# Reshaping a minibinder against a NUDIX hydrolase

A tryptophan sits on a strand of this NUDIX hydrolase from Roseibium, offering a broad ring to the 68-residue minibinder designed against it. Nothing here was measured in a lab: structures and outcomes alike were computed.

Target: MSNIAELVIPQTAALPLRWNSGKPRVLMITSRETRRWVIPKGWLMKGKKPWESARIEACEEAGALGRIHTKPLGTYHYVKTLPRGESCRCEVHVYPLVVERLKKNWRERDERSRRWFSAKKAAKLVSEPELSALLLELAGSRGANLIPGKLRQIS

Starting binder: MSDFERAMRRIREAAERGGGRIDPAAAERLGAELAEILQPRFASDLPPDVRLRADVKPDQVTVLTAVQ

Predicted complex (target, then binder):
């Protein structure tokens, strides 16, 4: 990387989680244009903490409500192609959201499908290698170290 | 060269001229210009009342949102 200014577009994401029989499940949504399976994400907002913005995006995009972690699980990157063909690198900070409730009607319901997947399956569905790696870590034996036990104890 | 690429070039040149520093007023002007260029390019990703802002530093430019 150069020693001169680089453009960073920071974004925030919620990783919506629930545990069934001790195994993590991930709530995924389809992207608007390409209909790929993704996690809820959005822009950082001035005056809001990144995890609060992630919680808002999870509600708006996926209808998911719950308790958000304030420490990220990690980051991933992707390239955004702009309408005029320019490319920008986006850096996404991922916050776990322990889902307590799913809304039946939510803001983007008409634009997105919503489905639970195992963490292993979710890792195969996402396009970003770093996000896939985070999901595999969550699915593995070390997954318990990534998310505090107190937050995993949701009904 | 696109207007986006020219704006980034101007930021990099300002950082070089300043020896790794950018005058705060210049940083604000360069950031405002970049945000105006990016705003319409992200129109499909943004709610209509949300505006982009750019925080310009010699080694990094960060784009954030603000509600109008």
């Amino acid at each position: 990387m150069s020693n001169i200014a680089e453009l960073v577009i920071p974004q925030t994401a919620a990783l919506p989680l629930r545990w069934n029989s001790g195994k993590p499940r991930v709530l995924m949504i389809t992207s608007r244009e390409t209909r790929r399976w993704v996690i809820p994400k959005g822009w950082l907002m001035k005056g809001k903490k990144p995890w609060e913005s992630a919680r808002i995006e999870a509600c708006e995009e996926a209808g998911a409500l719950g308790r958000i972690h304030t420490k990220p699980l990690g980051t991933y990157h992707y390239v955004k192609t702009l309408p005029r063909g320019e490319s920008c690198r986006c850096e996404v900070h991922v916050y776990p959201l322990v889902v307590e409730r799913l809304k039946k009607n939510w803001r983007e319901r008409d634009e997105r499908s919503r489905r639970w997947f195992s963490a292993k399956k979710a890792a195969k569905l996402v396009s970003e290698p770093e996000l896939s790696a985070l999901l595999l870590e969550l699915a593995g034996s070390r997954g318990a170290n990534l998310i505090p036990g107190k937050l995993r104890q949701i009904s | 060269m696109s207007d986006f690429e020219r704006a980034m070039r101007r930021i990099r040149e300002a950082a070089e001229r300043g020896g790794g520093r950018i005058d705060p007023a210049a940083a604000e002007r360069l950031g405002a210009e970049l945000a105006e260029i990016l705003q319409p390019r992200f129109a499909s990703d943004l709610p209509p009342d949300v505006r982009l802002r750019a925080d310009v530093k010699p080694d990094q430019v960060t784009v954030l949102t603000a509600v109008q």

That tryptophan is the target's W43. In the starting model, the binder's second helix and nearby residues gathered around it, while the binder's second strand paired with the target's backbone at E6 and V8. Each trial swapped binder residues in the parent, the best design so far.

## Trial 1: L46D

The binder's L46, in a loop, rested against the target's W43. Swapping it for aspartate loosened the predicted hold, and no reliable pose emerged. A short, charged side chain is probably a poor cover for an aromatic ring.

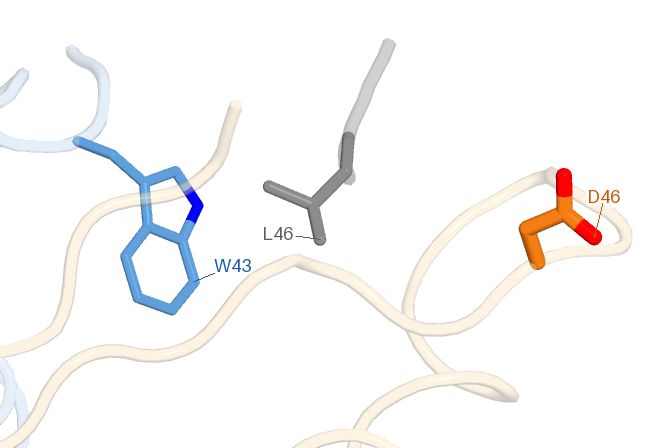
L46D overlaid on the parent's pose near W43, with the old side chain gray, the new one orange and the target blue. In every panel, a dashed line is a polar contact in that particular model; the text counts only contacts that most of the models share.

## Trial 2: L38D

L38, on the binder's second helix, only grazed the target's L82. The L38D variant lost predicted affinity and could not be placed with confidence. So light a contact hardly explains that, but the leucine may also support the binder's own fold.

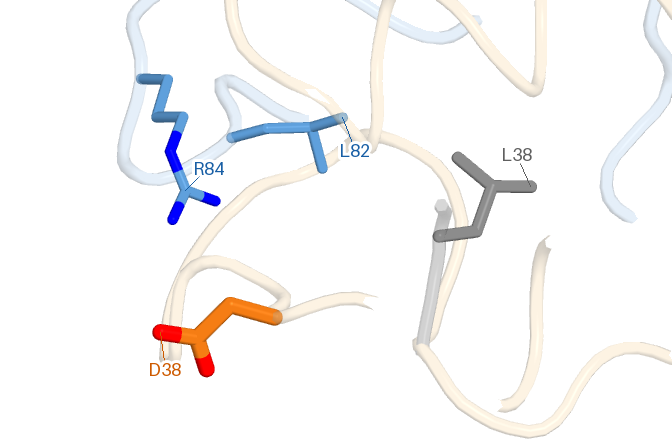
L38D overlaid on the parent's pose, near the target's L82 and R84.

## Trial 3: Q60G

Q60, on the binder's second strand, lay against the target's V8. Carrying Q60G, the binder was predicted to bind far better, and this became the parent.

The glycine merely brushed the target's E6, but its neighbors rearranged. The backbone hydrogen bond to E6 passed from the binder's V61 to T62, suggesting that the strand had slid by one residue. The binder's M8 and V50 also reached the target's E6 and M45, respectively, while its R12 let go of I4 and A5. Glycine's flexibility may have allowed a better strand pairing.

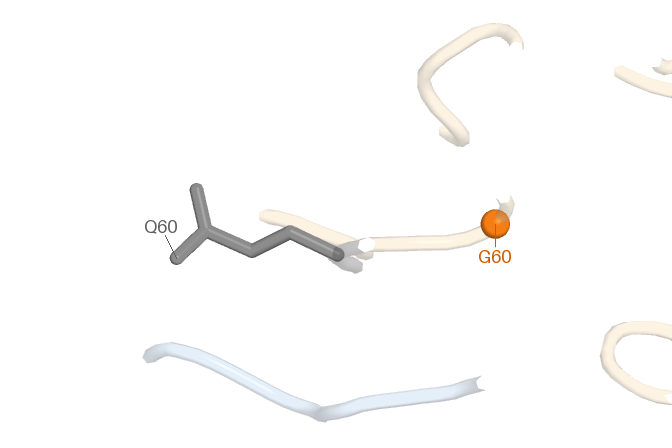
Q60G, with the old binder overlaid on the new pose and no target residue close enough to draw.

## Trial 4: D3G

D3, on the binder's first helix, just reached the target's R84. With D3G, the outcome for predicted binding was essentially no change. Glycine made no lasting contact, so the aspartate had probably contributed little.

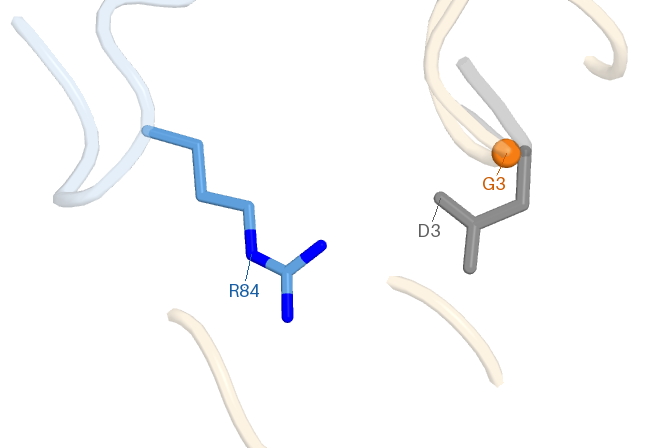
D3G beside the target's R84.

## Trial 5: D45E

D45, on the binder's second helix, formed a salt bridge with the target's K80. Relative to the parent, D45E strengthened the predicted interaction, and it was carried forward. Glutamate kept the bridge and added a hydrogen bond to the target's W43. Its extra carbon likely let one acid reach both partners.

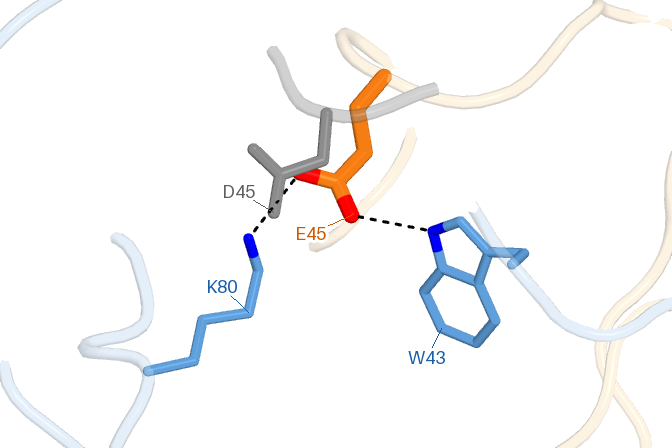
D45E with the target's W43 and K80.

## Trial 6: F42Y, V50R and A66W

The binder's F42, on the second helix, nestled among the target's I9, W43, K80 and L82. Its loop residue V50 touched the target's M45, and its second-strand A66 met W43 and M45 while bonding to the backbone of K46. Together, these swaps left the modelled hold far looser.

The tyrosine lost K80, the arginine found no stable partner, and the tryptophan lost the backbone bond. The binder's M8 also left the target's E6 and L7. Added bulk and polarity may have disturbed a close, greasy fit, though no single swap can be blamed.

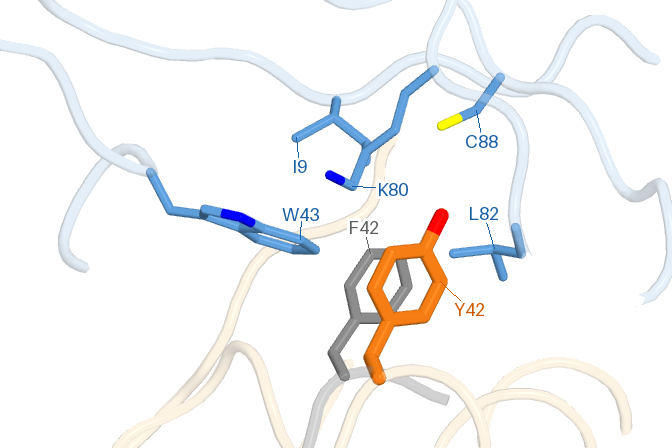
F42Y among the target's I9, W43, K80, L82 and C88.

## Trial 7: T62V

The binder's T62 paired with the backbone of the target's E6 and V8 and leaned on L7. The T62V variant matched the parent in predicted affinity and was not kept. Valine, similar in shape, preserved those contacts, suggesting the hydroxyl was dispensable.

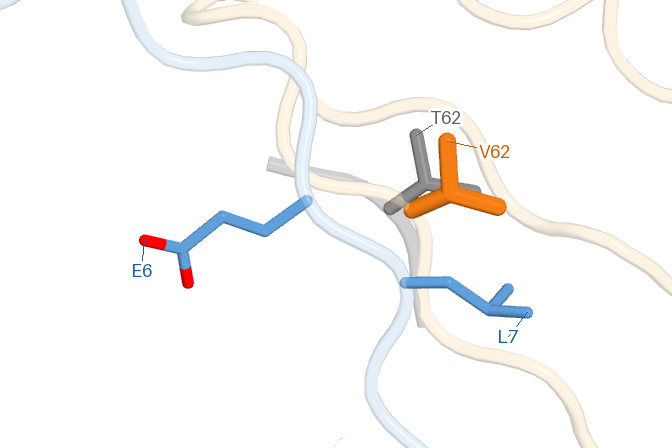
T62V beside the target's E6 and L7.

## Trial 8: R41W

R41, on the binder's second helix, made a salt bridge with the target's E86 and lay against P83 and the like-charged R84. Carrying R41W, the binder was expected to bind much like its parent. The ring spread across the target's L82, P83, R84 and E86, perhaps making up for the lost bridge.

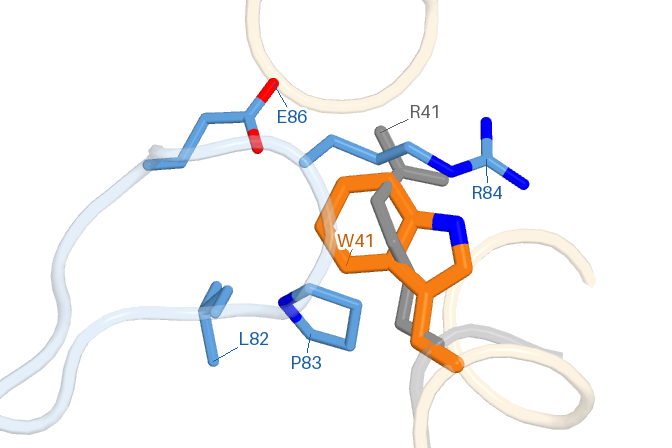
R41W against the target's L82, P83, R84 and E86.

## Trial 9: R12E

The binder's R12, on the first helix, had no consistent target contact in this parent. Reversing its charge brought no real change in computed binding. Glutamate touched the target's N3, apparently too peripheral a contact to matter.

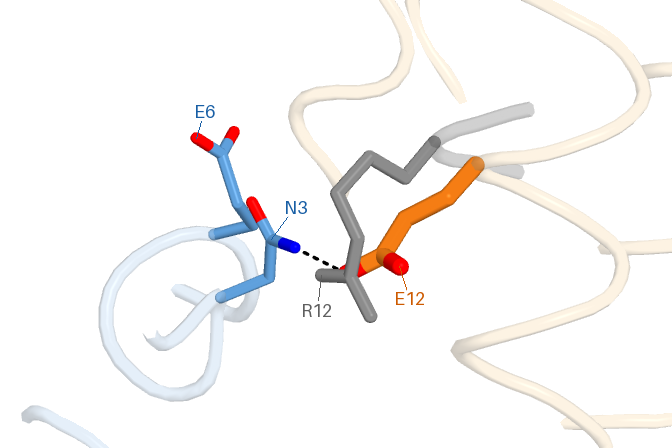
R12E near the target's N3 and E6.

## Trial 10: L64V

L64, on the binder's second strand, bonded to the backbone of the target's V8 and packed against I9 and W43. Relative to the parent, L64V weakened the predicted interaction.

Valine kept those contacts and added the target's L7, but the binder's E45 lost its hydrogen bond to W43. Leucine's longer reach may hold that cluster in better alignment.

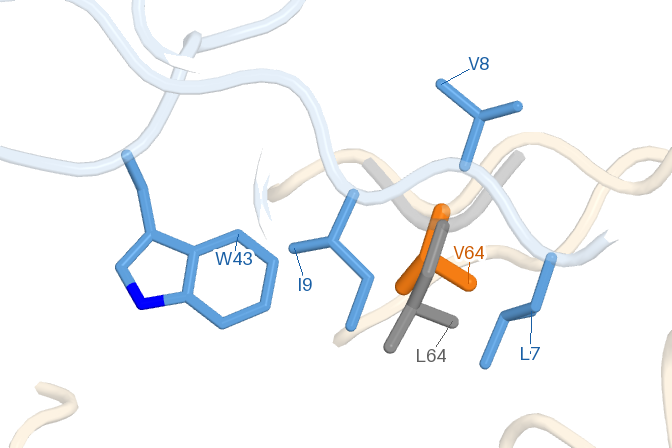
L64V among the target's L7, V8, I9 and W43.

## Trial 11: L34G

The binder's L34, on the second helix, only skimmed the target's L7. Swapping it for glycine made the predicted hold much looser. That contact vanished, as did hydrogen bonds from the binder's E45 to W43 and its S2 to E86. Such distant effects suggest that glycine unsettled the helix or its packing within the binder.

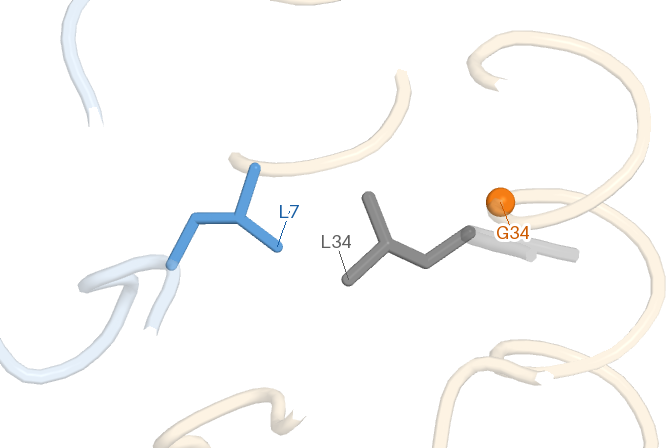
L34G near the target's L7.

## Trial 12: F4T

F4, on the binder's first helix, rested on the target's L7 and E86. The F4T variant came out level in predicted affinity. Threonine gave up L7 but hydrogen-bonded to E86, plausibly an even trade.

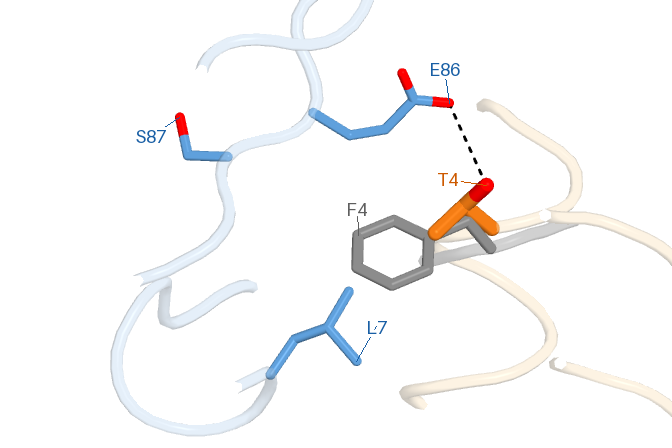
F4T with the target's L7, E86 and S87.

## Trial 13: R41W, L64N and T65D

The binder's R41 bridged to the target's E86, its L64 sat against I9 and W43, and its second-strand T65 touched P10. Carrying all three swaps, the binder was predicted to bind far worse, with no dependable pose.

R41W had been tolerated alone, so suspicion falls on the strand swaps, separately or in combination. Asparagine and aspartate both favor strands poorly, and here they replaced residues facing nonpolar surface.

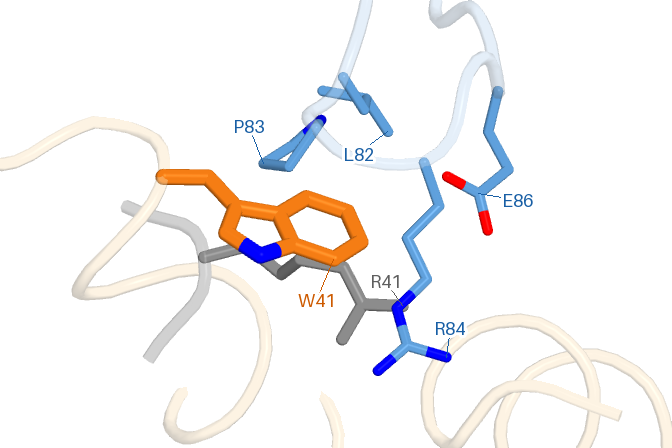
R41W, one of the three swaps, with the target's L82, P83, R84 and E86.

## Trial 14: M8Q, A26V and T62V

The binder's M8, on the first helix, touched the target's E6 and L7. Its A26, on the second helix, had no regular target contact, and its T62 paired with the target's E6 and V8. The outcome for predicted binding was an improvement, and all three swaps entered the parent.

The binder's Q8 hydrogen-bonded to the backbone of the target's A5, and its V62 and I11 packed against that alanine. Its V26 stayed off the interface, and its F42 lost the target's K80. A closer grip around A5 may explain the gain. T62V alone had been neutral, however, and the other swaps were never isolated.

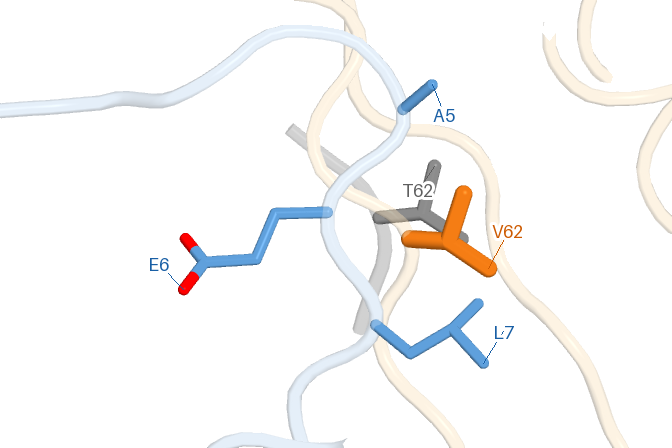
T62V, one of the three swaps, beside the target's A5, E6 and L7.

## Trial 15: F4Y

The binder's F4 still lay on the target's L7 and E86. Relative to the parent, F4Y made the predicted interaction neither stronger nor weaker. Tyrosine kept both contacts, although the binder's Q8 lost its hydrogen bond to A5, which suggests that bond was not essential.

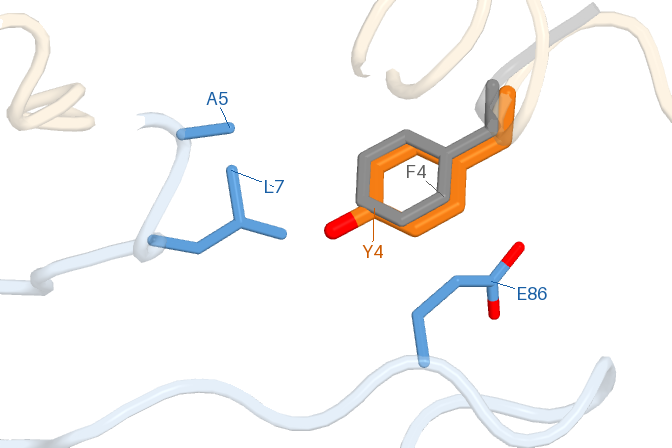
F4Y near the target's A5, L7 and E86.

## Trial 16: V62I

The binder's V62 touched the target's A5 and L7 and paired with E6 and V8. Swapping in isoleucine left the modelled hold about the same. Those contacts all survived, so this position seems to accommodate a slightly larger branched side chain.

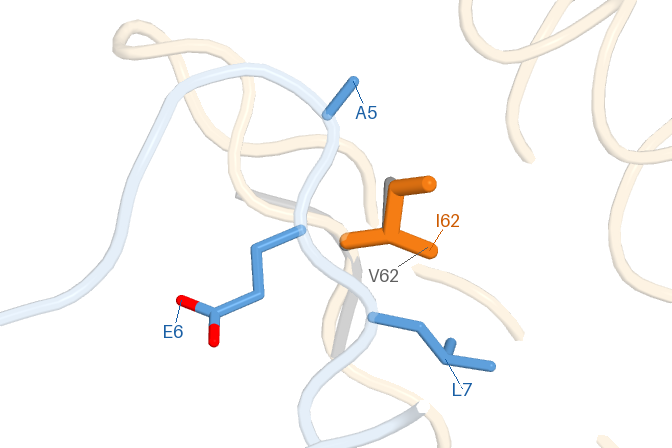
V62I beside the target's A5, E6 and L7.

## Trial 17: F4H

Histidine replaced the binder's F4, which packed against the target's L7 and E86. The variant showed neither gain nor loss in predicted affinity. It kept only E86, which the binder's L38 now touched too. As with threonine, losing the L7 contact seemed to cost little.

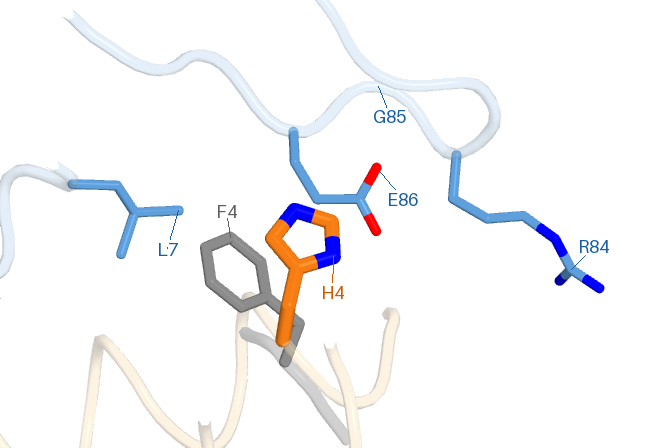
F4H with the target's L7, R84, G85 and E86.

## What this target wants

The best design came from trial 14 and carried M8Q, A26V, D45E, Q60G and T62V. Its interface was confidently modelled, and it was predicted to bind far better than the starting binder.

Final binder: MSDFERAQRRIREAAERGGGRIDPAVAERLGAELAEILQPRFASELPPDVRLRADVKPDGVVVLTAVQ

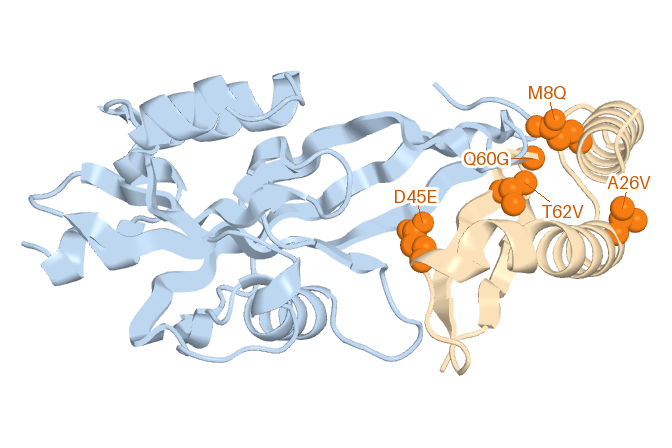
The final complex, with the target pale blue, the binder pale orange and the changed side chains as orange spheres.

The predictions favor a binder strand paired with the target's backbone from A5 to V8 and again at K46. That strand did best with glycine at binder position 60, a branched residue such as valine at 62, and leucine at 64.

Around the target's I9, W43 and M45, they favor nonpolar cover, supplied by the binder's F42, L46, V50, L64 and A66. Glutamate at binder position 45 completes the patch by reaching both W43 and K80. Binder positions 3, 4, 12 and 41 tolerated the swaps tried there individually.

The predictions argue against aspartate at binder positions 38 or 46, glycine at 34 and a shorter side chain at 64. They also discourage the tested combinations that brought bulk or polarity to the nonpolar patch. Even leucines that scarcely touch the target look worth keeping, probably because they support the binder's shape.